Interviewer: The target is the FlgD/Vpr Ig-like domain-containing protein from a candidate division KSB1 bacterium: MDFLTEHVAIVETERNENDYDALQLETYRGKSPRKPHQFILESVKPNPYHFTENSAGAIVHYELPENAVVSLELFDHTNRRVRLIASTINIAGRHTVQWDGRDDRGRVLSRGRYLLKFEAAGASGCICQATQPVMFIPPESCEV

The starting minibinder is: MKKIKKYIFIIPVDKDFKSKLQEAFKEIEKIIKENKFDIKPYATFVRYKGKKYLIIVLEKPIQ

A model of the two together, with the target as the first chain:
């Protein structure tokens, strides 16, 4: 496989309306008033995350010192990806995303420990990788 | 039928990644501005046969 170039491939394809259901919507927008000096992934809150249908979910804050591609993924204990939380390009600044306790198919996750993996690649070519554990507790988790 | 224009960047995460990504970002910003921010970006890191890649896709619906 030859992935060696920065060539832009322009592809026209027929779109199925369902093909967009998996995309995280993100747009490149105006500048942040304050520019962070380093990449940071802040602690997810709440953690442990006790799922309710009424909550805003788990909040993930991160900072970018420059315009960057950002990937936020959630993995289970077998190192399988269960949710793509964010996949986008952000301008430099502070960003907030939410995770609703659901996998990529919209199903509430099983009880357990998960790993949140943050990867960012800035316009300068700098890469940041960070992980943190997240404990998830579904609605029927109180058996004790 | 609806058509989607895709701009695809596949960048190996290797010793040349920094310069290649810098060049890609210049083109990405140009594409986003030229399309008046009517662009849906997607970006992910993948591993294929032991190597890591950054894949960036910019999608624009066209008529």

Designer: Nothing here is measured in a lab; the structures and the effect of each swap are computer predictions.

Interviewer: The first step is L54->A, in the binder's third strand. What happens?

Designer: Predicted affinity decreases. L54 rests against target V69, and with alanine the binder has no reliable placement. The short side chain probably leaves a gap in the hydrophobic packing. The starting design remains the baseline.

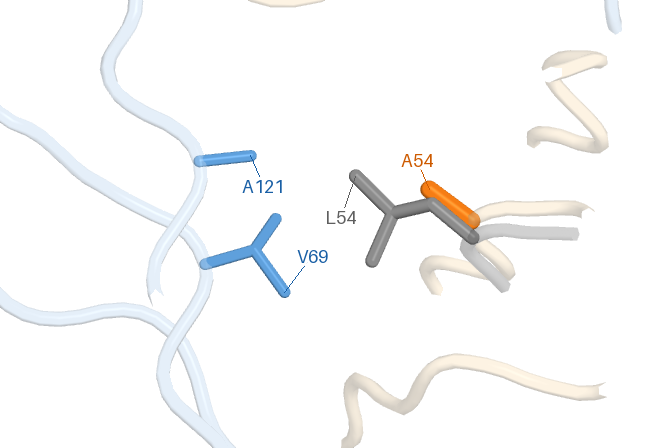
L54->A near target V69 and A121, with the old side chain gray, the new one orange and target residues blue. Each close-up shows one of several predicted models, with close polar atoms joined by dashes; the text follows the consensus of the predictions, so the two can differ.

Interviewer: What about K2->A in the first strand, E27->K in the helix and E59->K in the third strand, together?

Designer: Predicted affinity is about unchanged, so none is kept. Binder position 2 still only grazes the target, and position 27 loses its faint contact with target V8. K59 settles against target Y20, while binder I4 leaves target R15.

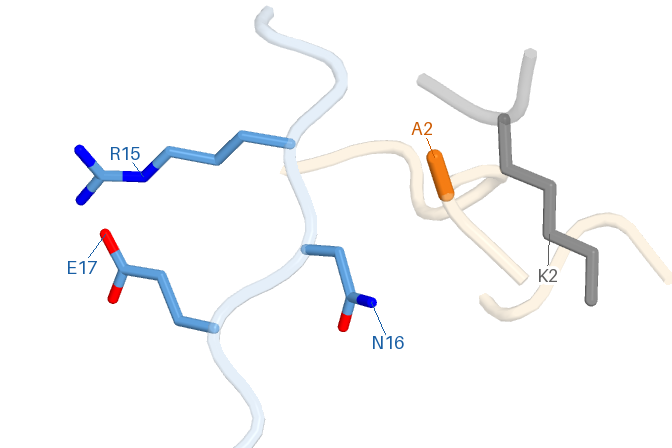
K2->A near target R15, N16 and E17.

Interviewer: And F25->L, in the helix?

Designer: A large predicted loss. F25 spans target N67, A68, V69, G122 and A123, whereas leucine yields no dependable complex. These mostly small target residues may need a broad, flat ring to cover them, so being hydrophobic seems insufficient. F25 stays.

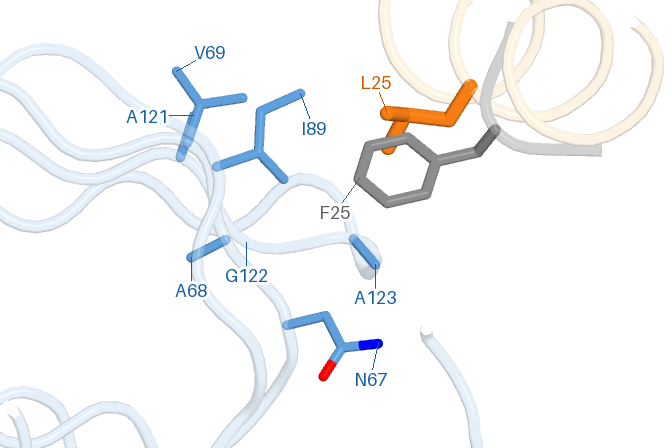
F25->L near target N67, A68, V69, G122 and A123.

Interviewer: Back in the third strand, what does L54->K do?

Designer: It is predicted to weaken binding greatly, and leucine stays. Again the binder cannot be placed with confidence. Alanine and lysine together suggest that target V69 needs a sizeable nonpolar partner, and that burying a charge there costs more than leaving a gap.

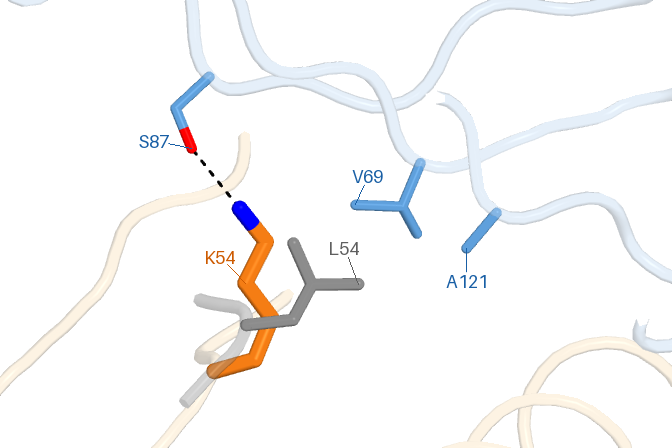
L54->K near target V69, S87 and A121.

Interviewer: How does I4->F, in the first strand, fare?

Designer: It is predicted to be harmless, without improving on the baseline. Either side chain lies against target R15. Binder P61 gains contact with target Y20, while binder F37 and Y42 lose target Y28 and L23, respectively.

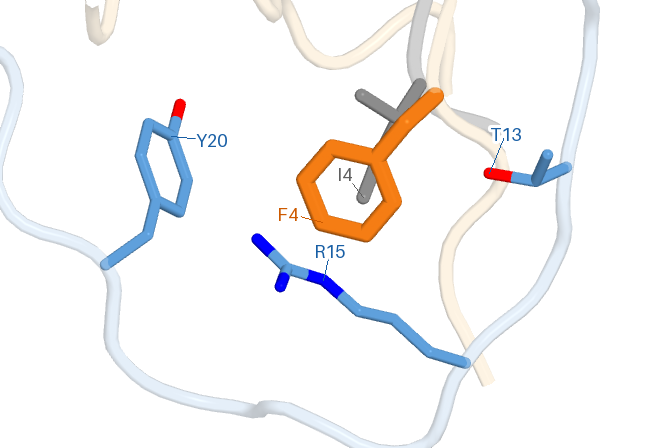
I4->F near target T13, R15 and Y20.

Interviewer: What about E27->R, in the helix?

Designer: Predicted affinity holds level, and the baseline stands. Glutamate only brushes target V8, whereas arginine forms a salt bridge with target E6, and the binder's first strand gains backbone hydrogen bonds to target A9 and T13. The contacts don't explain why this brings no gain.

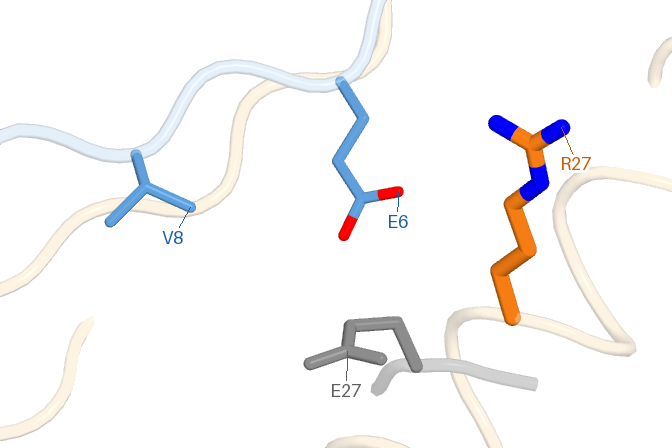
E27->R near target E6 and V8.

Interviewer: And Y42->H, in the second strand?

Designer: No real change is predicted, so tyrosine stays. It touches target L23, L84 and S87, while the smaller histidine just skims target S87 and T88. Those tyrosine contacts appear dispensable.

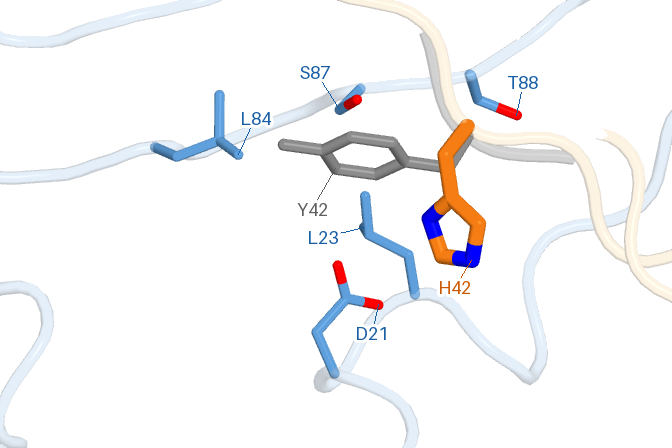
Y42->H near target L23, L84, S87 and T88.

Interviewer: What happens next door, with A43->V?

Designer: Predicted affinity increases sharply, making this the new baseline. Valine keeps alanine's contact with target V69 and its backbone hydrogen bond to target S87, and also reaches target V70 and T88. Binder P41 now meets target T88 too. Valine suits strands, and its extra methyl groups probably fill space that alanine leaves empty.

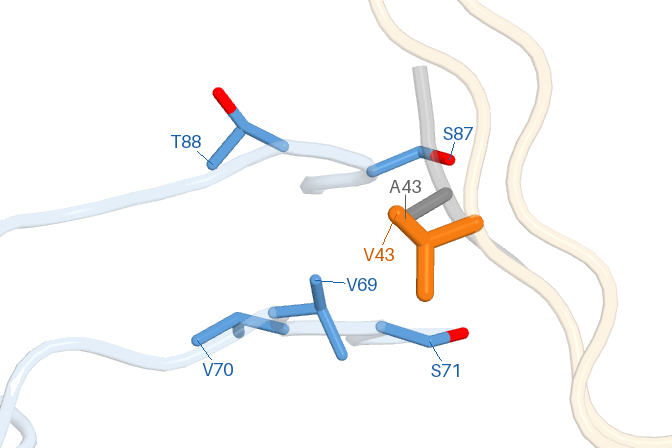
A43->V near target V69, V70, S87 and T88.

Interviewer: The next step combines K5->Q and I8->L in the first strand with K18->I in the helix. The result?

Designer: The set is expected to reduce affinity severely and is dropped. In the baseline, K5 meets target I10, I8 lightly touches the target strand around V8, and K18 lies against target S124 and G125. The variant has no trustworthy bound arrangement, and no single swap can be blamed.

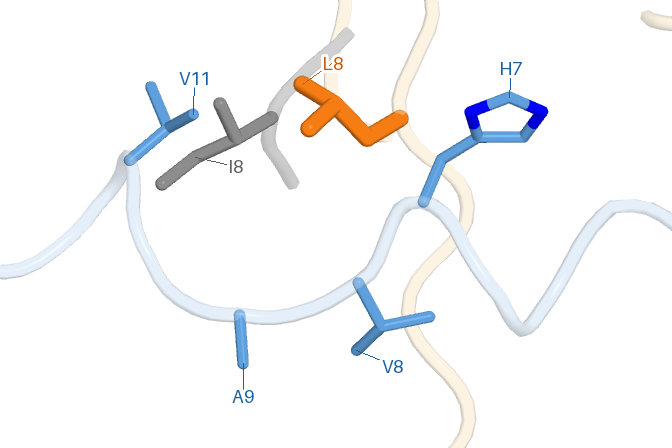
I8->L near target H7, V8, A9 and V11.

Interviewer: What does Y42->I do in the second strand?

Designer: It is predicted to be harmful and isn't kept. Tyrosine's contact with target L84 gives way to a glancing one with target S87, the binder shifts, and its F37 loses target Y28. Since histidine is tolerated, a flat ring may fit here better than a branched side chain.

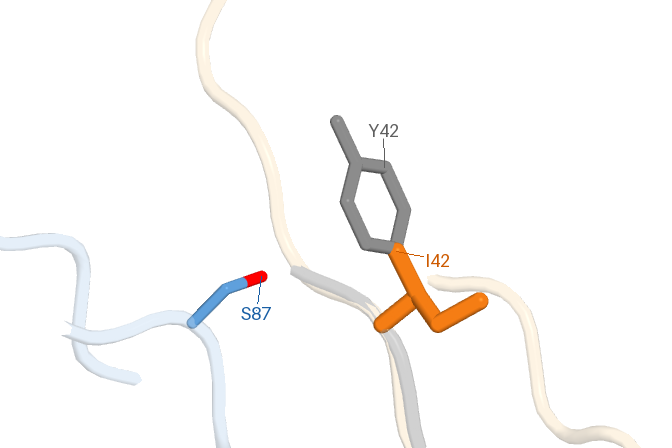
Y42->I near target S87, with the old binder laid onto the new pose.

Interviewer: And D38->K, in the loop after the helix?

Designer: A predicted gain, and it joins A43->V in the baseline. Aspartate has no lasting contact, and lysine only grazes target A22. Binder I4 gains target Y20, while binder F37 loses target Y28. These contacts explain little, though a positive charge may suit a target stretch carrying E17, D19 and D21.

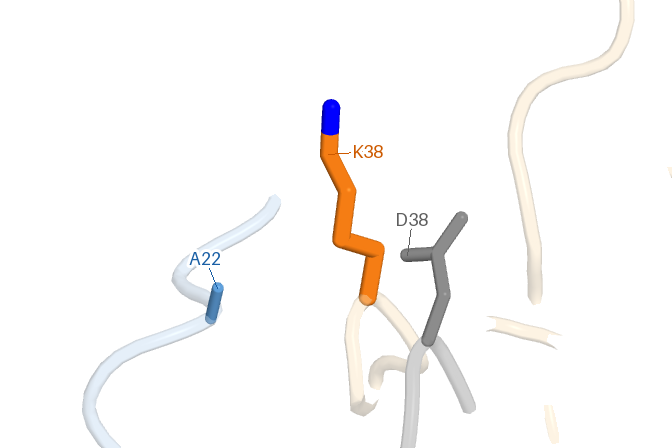
D38->K near target A22.

Interviewer: How about I32->F, in the helix?

Designer: That is predicted to weaken binding, so isoleucine stays. In this baseline I32 sits against target L25, while phenylalanine meets target I89 instead. Binder I28 also gains target I89, but binder E29 loses its hydrogen bond to target N67, and binder L21 leaves target G125. The bulkier ring may disturb how the helix sits.

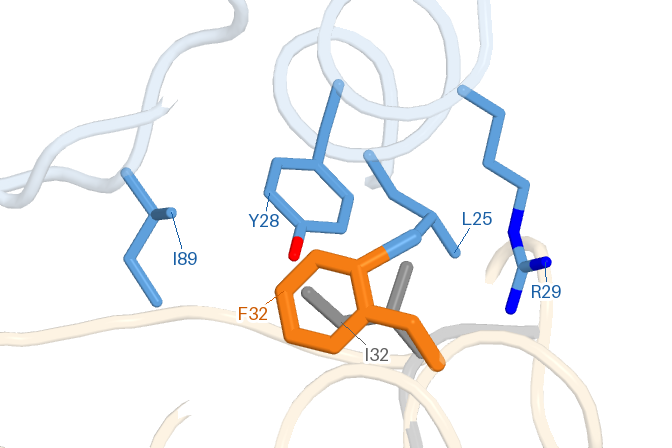
I32->F near target L25, Y28, R29 and I89.

Interviewer: What comes of L21->F and K33->R in the helix, with Y42->H in the second strand?

Designer: Together they are expected to enhance affinity, and all three enter the baseline. L21 touches target A121 and G125, whereas F21 covers target V69, A121 and G122. Position 33 makes no stable contact either way, and H42 loosens the contact with target L84. The binder's first strand also gains contacts with target F3, L4 and T13. A second ring beside target V69 is a plausible cause, but no step isolates it.

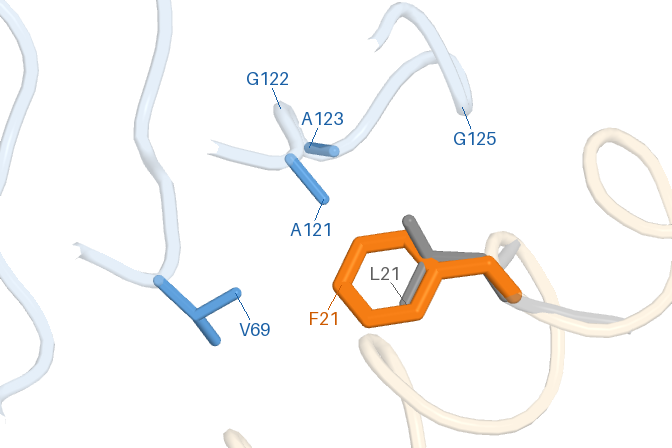
L21->F near target V69, A121, G122 and G125, with the old binder laid onto the new pose.

Interviewer: And I10->M, in the first strand?

Designer: It is predicted to be neutral, leaving the baseline as it is. Both residues form a backbone-to-backbone hydrogen bond with target F3, which probably depends little on the side chain. Some contacts elsewhere disappear, including binder E29's hydrogen bond to target Y28, at no evident cost.

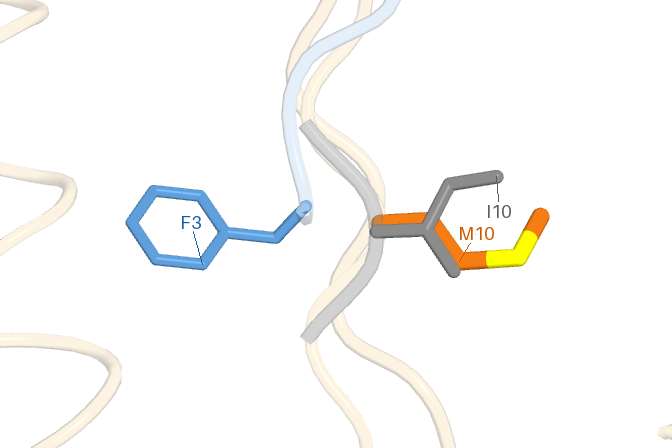
I10->M near target F3.

Interviewer: What about V13->I in the loop before the helix, F21->L in the helix and F45->Y in the second strand?

Designer: Predicted affinity decreases steeply, and none is kept. Position 13 loses its light touch on target I127. Leucine at 21 trades target V69 and G122 for G125, and Y45 holds target S71 and E119 but loses A120. Binder F17 also leaves target A121. Removing one ring or adding a hydroxyl to another could each hurt, but their effects can't be separated.

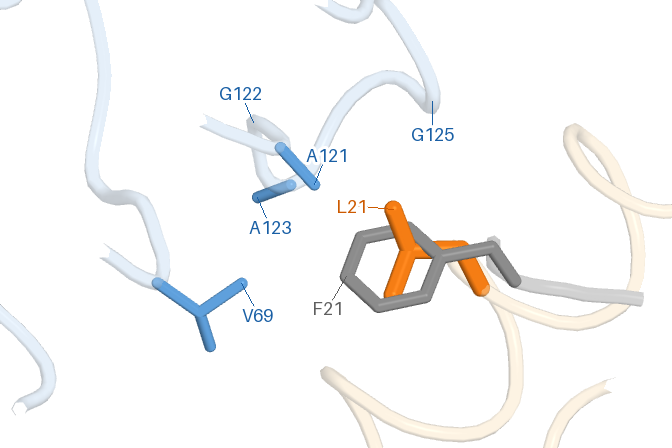
F21->L near target V69, A121, G122 and G125.

Interviewer: How does K40->Y, in the second strand, turn out?

Designer: Predicted affinity stays about the same, so lysine remains. K40 lies against target Y20, near the like charge of target R15. Tyrosine removes that pairing and adds target L23, but contacts at the binder's N-terminus rearrange, perhaps offsetting any benefit.

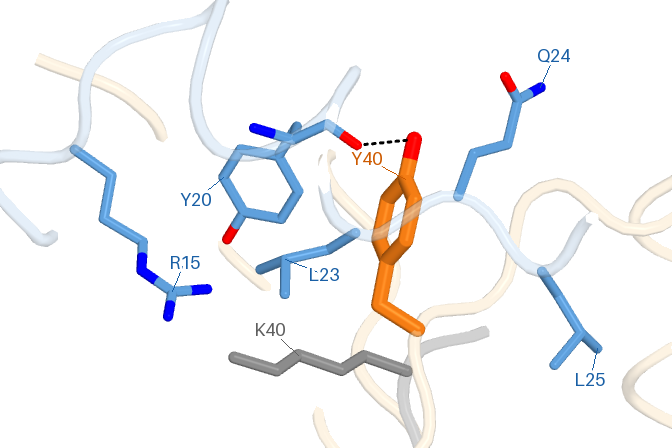
K40->Y near target R15, Y20 and L23.

Interviewer: Which design is best overall?

Designer: The one carrying L21->F, K33->R, D38->K, Y42->H and A43->V, a large predicted gain over the start: MKKIKKYIFIIPVDKDFKSKFQEAFKEIEKIIRENKFKIKPHVTFVRYKGKKYLIIVLEKPIQ

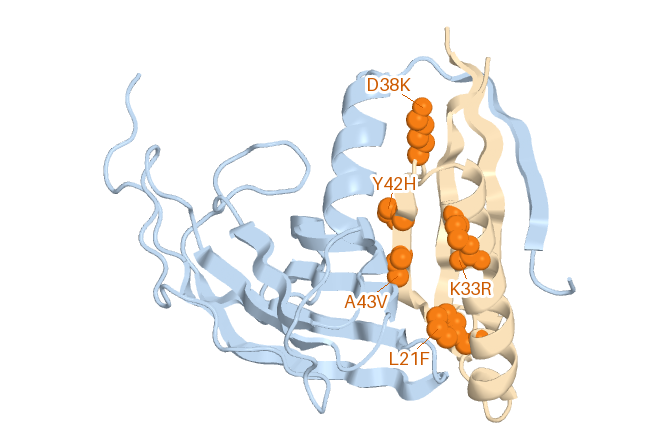
The final complex, with the target pale blue, the binder pale orange and side chains that differ from the start as orange spheres.

Interviewer: So what does this target want from a binder?

Designer: The predictions favor close nonpolar packing around target V69 and the neighboring A121 to G125 stretch. On the binder, that means valine at 43, phenylalanine at 25 and leucine at 54. Phenylalanines at 21 and 45 fit the pattern, though their evidence comes only from combined swaps.

They also favor lysine over aspartate at binder position 38, near the target's acidic helix, and accept tyrosine or histidine at 42. In the final model, the binder's first strand pairs through its backbone with target F3 to V11, and the single swaps at binder positions 4 and 10 change little.

The predictions disfavor shrinking binder positions 25 or 54, putting lysine at 54, isoleucine at 42 or phenylalanine at 32. A new salt bridge or an extra contact away from the nonpolar center does not necessarily raise predicted affinity.